The target was an AraC family transcriptional regulator from Streptomyces.

Target sequence: MTTPALNLGAATTAQLAGQAWDAIRVPRSIGLLTLNILGARSGAVIEDGLALYWLVPIGTATGWDITGTTVLSAGARVSVPPARRMAGPGPFWRVCPGDTWLTDADTLRAAVEDAYQPEAAR

Starting antibody Fv, with each chain numbered sequentially: VH: QVQLVQSGAEVKKPGASVKVSCKASGYTFTQYDMHWVRQAPGQGLEWMGYIHPGNGITKYNEKFRGKATMTSDTSASTAYMELSSLRSDDTAVYYCARLLETSTDFEYWGQGTTVTVSS VL: DIVMTQSPSTLSASVGDRVTITCKASQDIFFYVAWYQQKPGKAPKLLISDADTLLSGVPSRFSGSGSGTEFTLTISSLQPDDFATYFCQQGYDAPLTFGQGTKLEIK

All structures and binding effects described here came from computation, not from measurement.

## Mutant 1: heavy T104D

Heavy T104, in CDR-H3, rested against target L50. Changing it to aspartate gave a far better predicted binder, which became the incumbent, the design to beat. D104 kept that contact and added a salt bridge to target R25 and a hydrogen bond to the L50 backbone. Heavy W47 and K59 also replaced heavy L99 against L50. The gain probably came from one short carboxylate satisfying both a positive charge and a backbone donor.

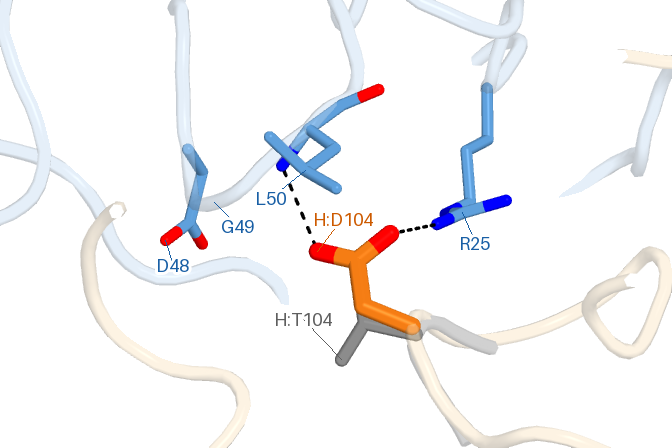
Heavy T104D, with the old side chain in gray, the new one in orange, and target R25, D48, G49 and L50 in blue. In every panel, a dashed line is a polar contact in that particular model; the text follows the consensus of the predictions, so the two can differ.

## Mutant 2: heavy D104G

This substitution removed the side chain linking target R25 and L50. It was predicted to be strongly deleterious. Glycine made no consistent contact and the antibody adopted a different pose, suggesting that aspartate helped position the whole Fv.

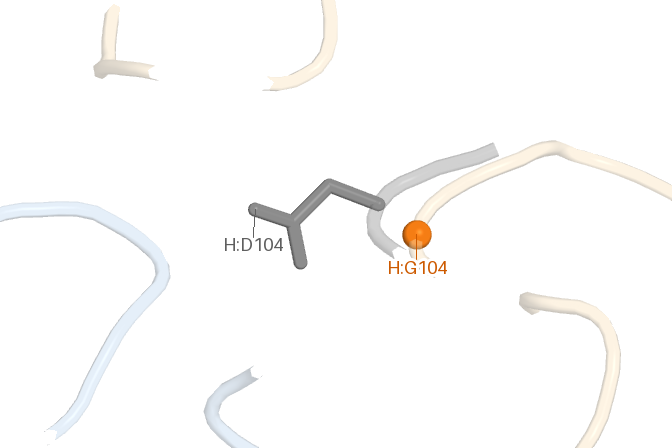
Heavy D104G, with the old binder superimposed on the new pose.

## Mutant 3: light Y32F and L96H

Light Y32 hydrogen-bonded to target D48 and S79, while light L96 lay against target L50. The double mutant was much less likely to bind, by the model, and could not be placed reliably. Losing the hydroxyl or putting a polar ring beside a leucine might have mattered, but the effects could not be separated.

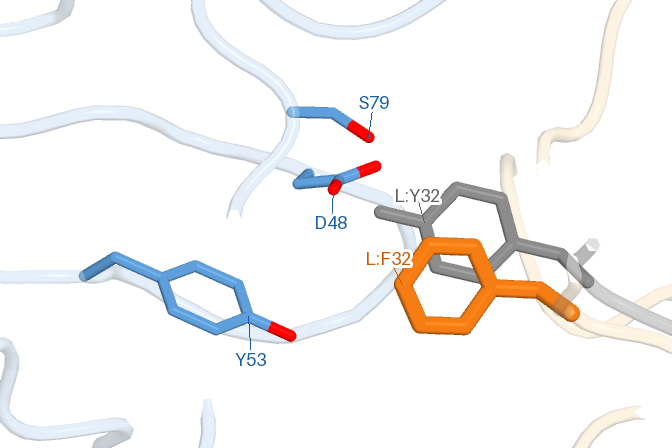
Light Y32F, overlaid on the earlier pose, with target D48, Y53 and S79.

## Mutant 4: light F30L

Light F30, in CDR-L1, sat on target T12 and T13. Leucine was predicted to be beneficial and was carried forward. It only grazed target T12 and S79, while light Y32 gained packing against target D48 and light Y92 lost a backbone hydrogen bond to target G49. These shifts did not clearly explain the gain.

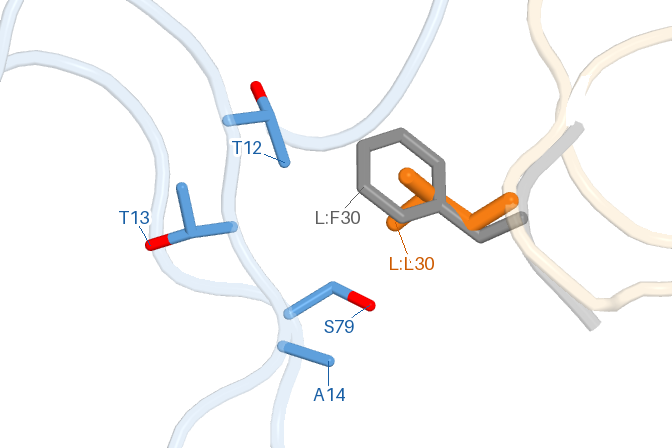
Light F30L beside target T12, T13, A14 and S79.

## Mutant 5: heavy T102H and S103D

In CDR-H3, heavy T102 leaned on target T70 and heavy S103 brushed target R25. Replacing both produced a far poorer predicted binder. H102 added a hydrogen bond to T70, but D103 formed no salt bridge with R25, and heavy E101 lost its backbone hydrogen bonds to both target residues. The pair may have disturbed how the loop lay against the target's strands.

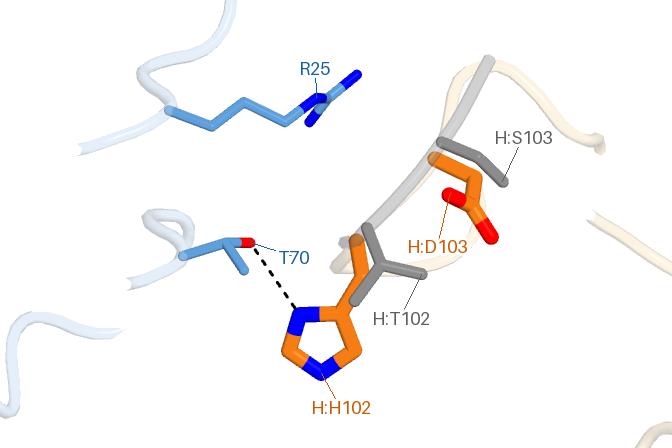
Heavy T102H and S103D with target R25 and T70.

## Mutant 6: heavy N55S and I57Y

In CDR-H2, heavy N55 hydrogen-bonded to the target S29 backbone and touched target L33, while heavy I57 packed against both. The pair was predicted to be neutral, so the incumbent stayed. S55 lost the hydrogen bond, but Y57 made one to target R28 and lay against target S29 and L32. Gains and losses plausibly cancelled.

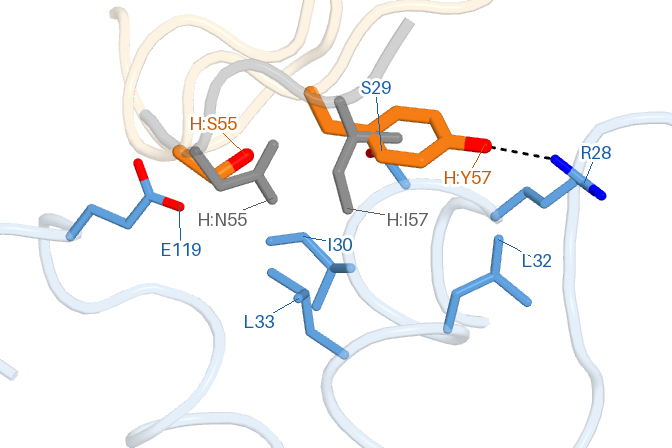
Heavy N55S and I57Y among target R28, S29, L32 and L33.

## Mutant 7: heavy T30V

Heavy T30, in CDR-H1, had no lasting contact with the target. Valine was predicted to be tolerated but was not kept. It just reached target P118, probably too marginal a contact to matter.

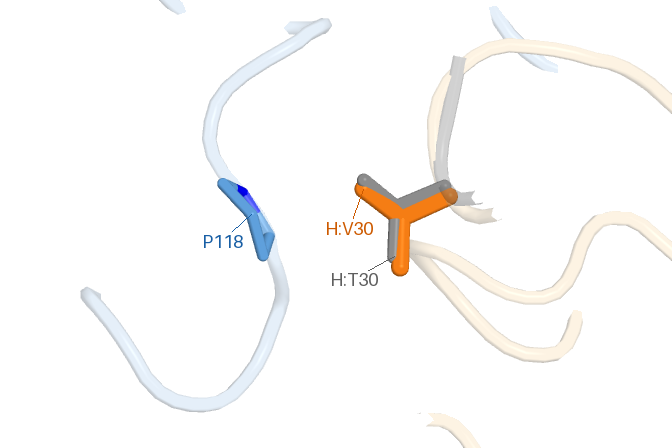
Heavy T30V near target P118.

## Mutant 8: heavy D104I

Here a hydrophobic side chain replaced the aspartate that bonded to target R25 and the L50 backbone. The substitution was predicted to be severely damaging. Isoleucine still packed against L50 but made neither polar interaction, so packing alone apparently could not stand in for the carboxylate.

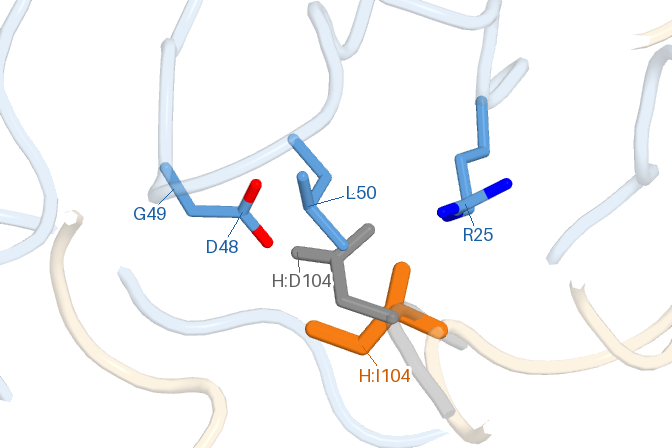
Heavy D104I with target R25, D48, G49 and L50.

## Mutant 9: heavy S103Y

Heavy S103 made only glancing contact with target R25. With tyrosine there, the antibody was far less likely to bind, by the model. The ring likewise hardly engaged R25, and heavy Q31 lost its hydrogen bond to the target T67 backbone. The contacts offered little explanation, though the loop may have needed a small residue here.

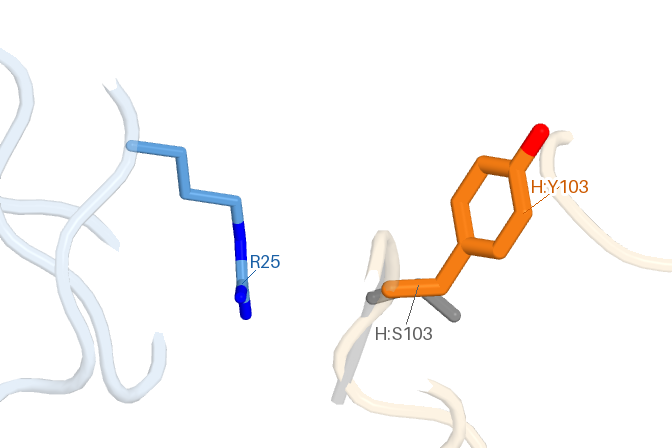
Heavy S103Y next to target R25.

## Mutant 10: heavy S103D and light D93G

Heavy S103 skimmed target R25, while light D93, in CDR-L3, packed against target P89 and G90 and hydrogen-bonded to the G90 backbone. Together the substitutions were predicted to be highly deleterious. G93 retained only a faint touch on G90, and D103 again failed to pair with R25. Either change could have been responsible.

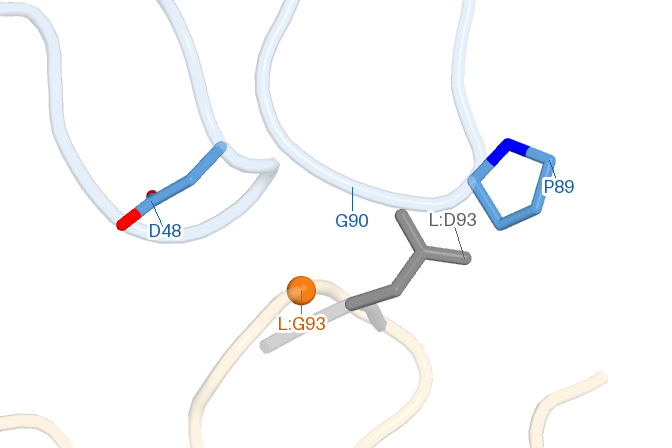
Light D93G with target D48, P89 and G90.

## Mutant 11: heavy T102E and D104V

Heavy T102 contacted target T70, and heavy D104 held target R25 and L50. This mutant was a much poorer predicted binder, with no dependable pose from which to read contacts. Losing the aspartate was the likelier cause, given the glycine and isoleucine results, although T102E was not tested alone.

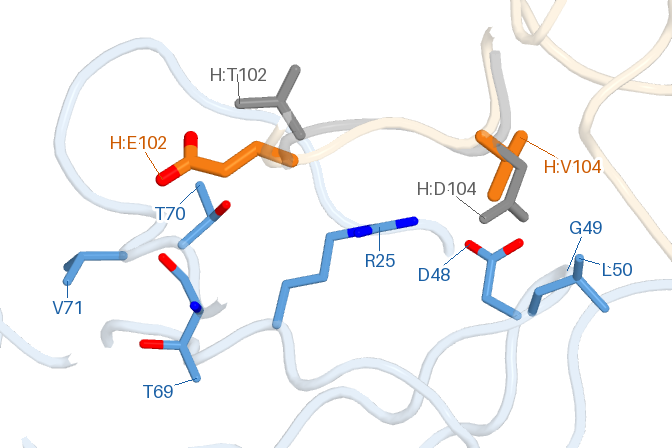
Heavy T102E and D104V, overlaid on the earlier pose, with target R25, D48, L50 and T70.

## Mutant 12: heavy T102W

This time heavy T102, the neighbor of target T70, was changed alone. Tryptophan was predicted to be neutral, and the incumbent stood. It rested on T70 as threonine had, suggesting room for bulk but no reward for it.

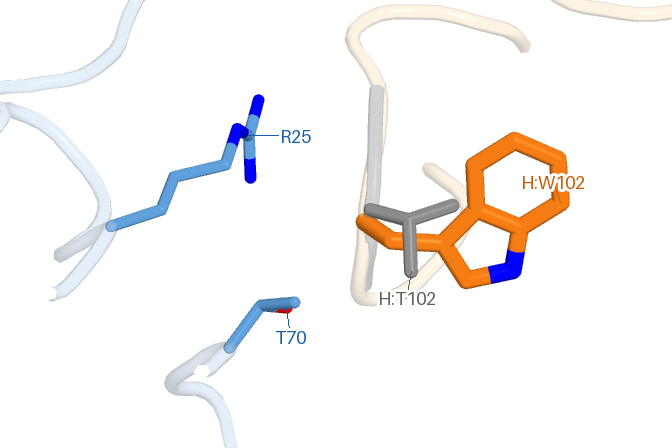
Heavy T102W beside target R25 and T70.

## Mutant 13: light Y92T

Light Y92, in CDR-L3, lay across target G90 and P91. Threonine was predicted to be tolerated, without displacing the incumbent. It gave up that packing for a hydrogen bond to target D48 and a backbone-to-backbone bond with target G49, seemingly an even trade.

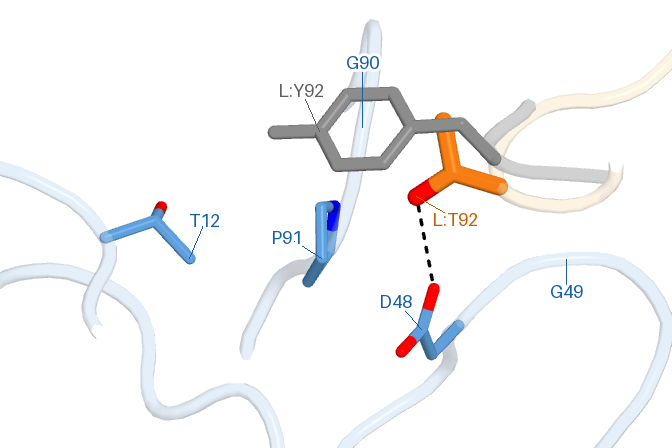
Light Y92T with target T12, D48, G49, G90 and P91.

## Mutant 14: heavy Q31R and light Y32K

Heavy Q31 hydrogen-bonded to the target T67 backbone and touched target Y116, while light Y32 bonded to and packed against target D48 and S79. The combination was predicted to be advantageous and became the incumbent.

Heavy R31 preserved the glutamine's contacts, packed against T67 and added a salt bridge to target E113. Light K32 exchanged the tyrosine's contacts for a salt bridge to D48. Elsewhere, heavy H52 gained a hydrogen bond to target S29, as did the heavy S103 backbone to target R25. Matching positive side chains to acidic target residues probably helped, but neither substitution could be credited alone.

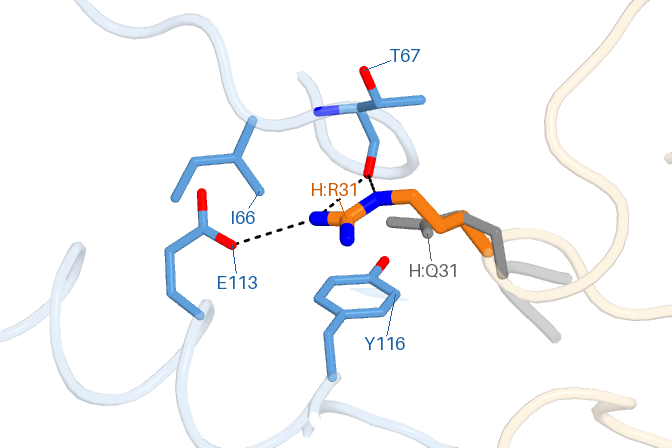
Heavy Q31R with target I66, T67, E113 and Y116.

## Mutant 15: light G91S

Light G91 was just within reach of target D48 and G49. Serine was predicted to be neutral and was not adopted. Its contacts were equally faint. Heavy R31 lost its salt bridge to target E113, hinting that this bridge was dispensable.

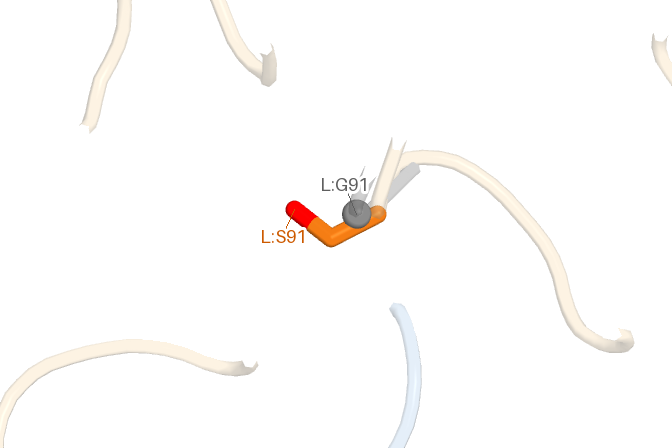
Close-up of light G91S.

## Mutant 16: heavy Y50S and light K32T

Heavy Y50 packed against target L50, and light K32 paired with target D48. Shortening both was predicted to be tolerated, leaving the incumbent in place. Heavy S50 had no steady partner and light T32 only brushed target S79, while heavy R31 gained a backbone hydrogen bond to target Y116. The contacts did not readily explain why the losses cost so little.

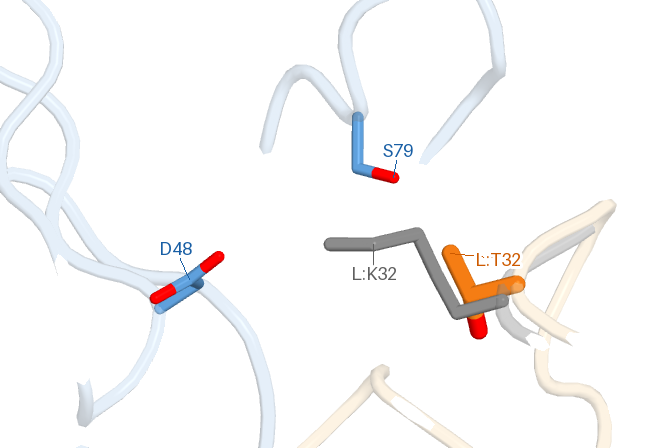
Light K32T near target D48 and S79.

## Mutant 17: heavy N55S and D104R

Heavy N55 bonded to the target S29 backbone, and heavy D104 to target R25 and L50. By the model, the double mutant was far less likely to bind. S55 lost its hydrogen bond. R104 stayed against L50 but paired with target D48 instead of R25, and light K32 lost its own bridge to D48. Charge reversal beside R25 was the more probable cause, since N55S had been tolerated in another pairing.

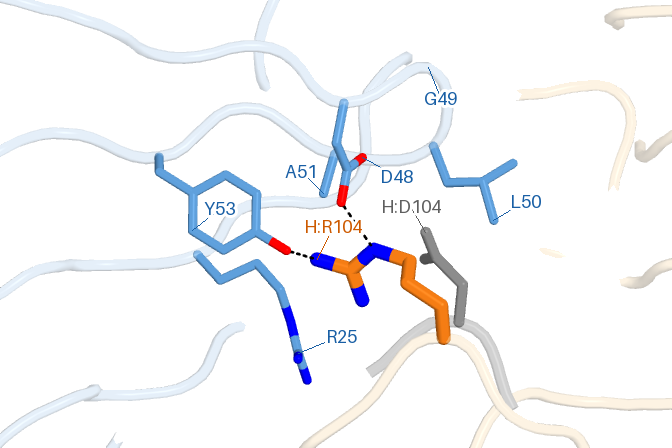
Heavy D104R with target R25, D48, G49, L50, A51 and Y53.

## The resulting design and the target's preferences

Mutant 14 was the best overall and a far better predicted binder than the start. It carried heavy Q31R and T104D with light F30L and Y32K.

Final sequence: VH: QVQLVQSGAEVKKPGASVKVSCKASGYTFTRYDMHWVRQAPGQGLEWMGYIHPGNGITKYNEKFRGKATMTSDTSASTAYMELSSLRSDDTAVYYCARLLETSDDFEYWGQGTTVTVSS VL: DIVMTQSPSTLSASVGDRVTITCKASQDILFKVAWYQQKPGKAPKLLISDADTLLSGVPSRFSGSGSGTEFTLTISSLQPDDFATYFCQQGYDAPLTFGQGTKLEIK

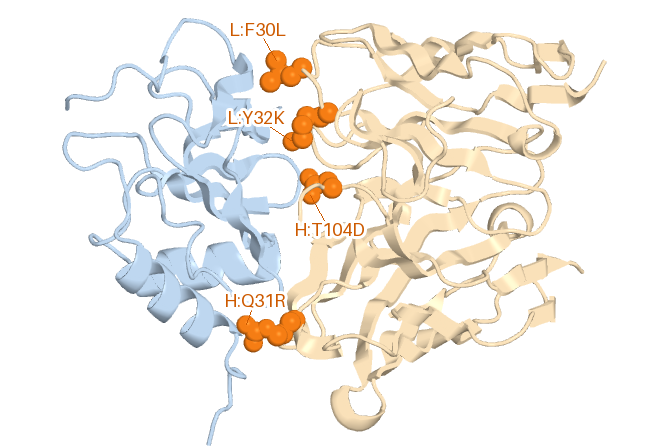
The whole final complex, with the target in pale blue, the binder in pale orange and side chains that differ from the start as orange spheres.

Above all, the predictions favored aspartate at heavy 104, joining target R25 to the backbone of target L50, a leucine also flanked by heavy W47, Y50 and K59 and light L96. They preferred serine at heavy 103 and leucine over phenylalanine at light 30. Heavy R31 and light K32, facing target E113 and D48, were favored as a pair, although neither salt bridge appeared essential. Light D93, against target P89 and G90, looked worth keeping, but it was never changed alone.

There was more latitude at heavy 30 and light 92, for tryptophan at heavy 102 and, within the pairs tested, at heavy 50, 55 and 57. The predictions argued against glycine, hydrophobic or positive residues at heavy 104 and against a bulky ring at heavy 103. Aspartate at heavy 103 and histidine at light 96 were also suspect, on the weaker evidence of double mutants.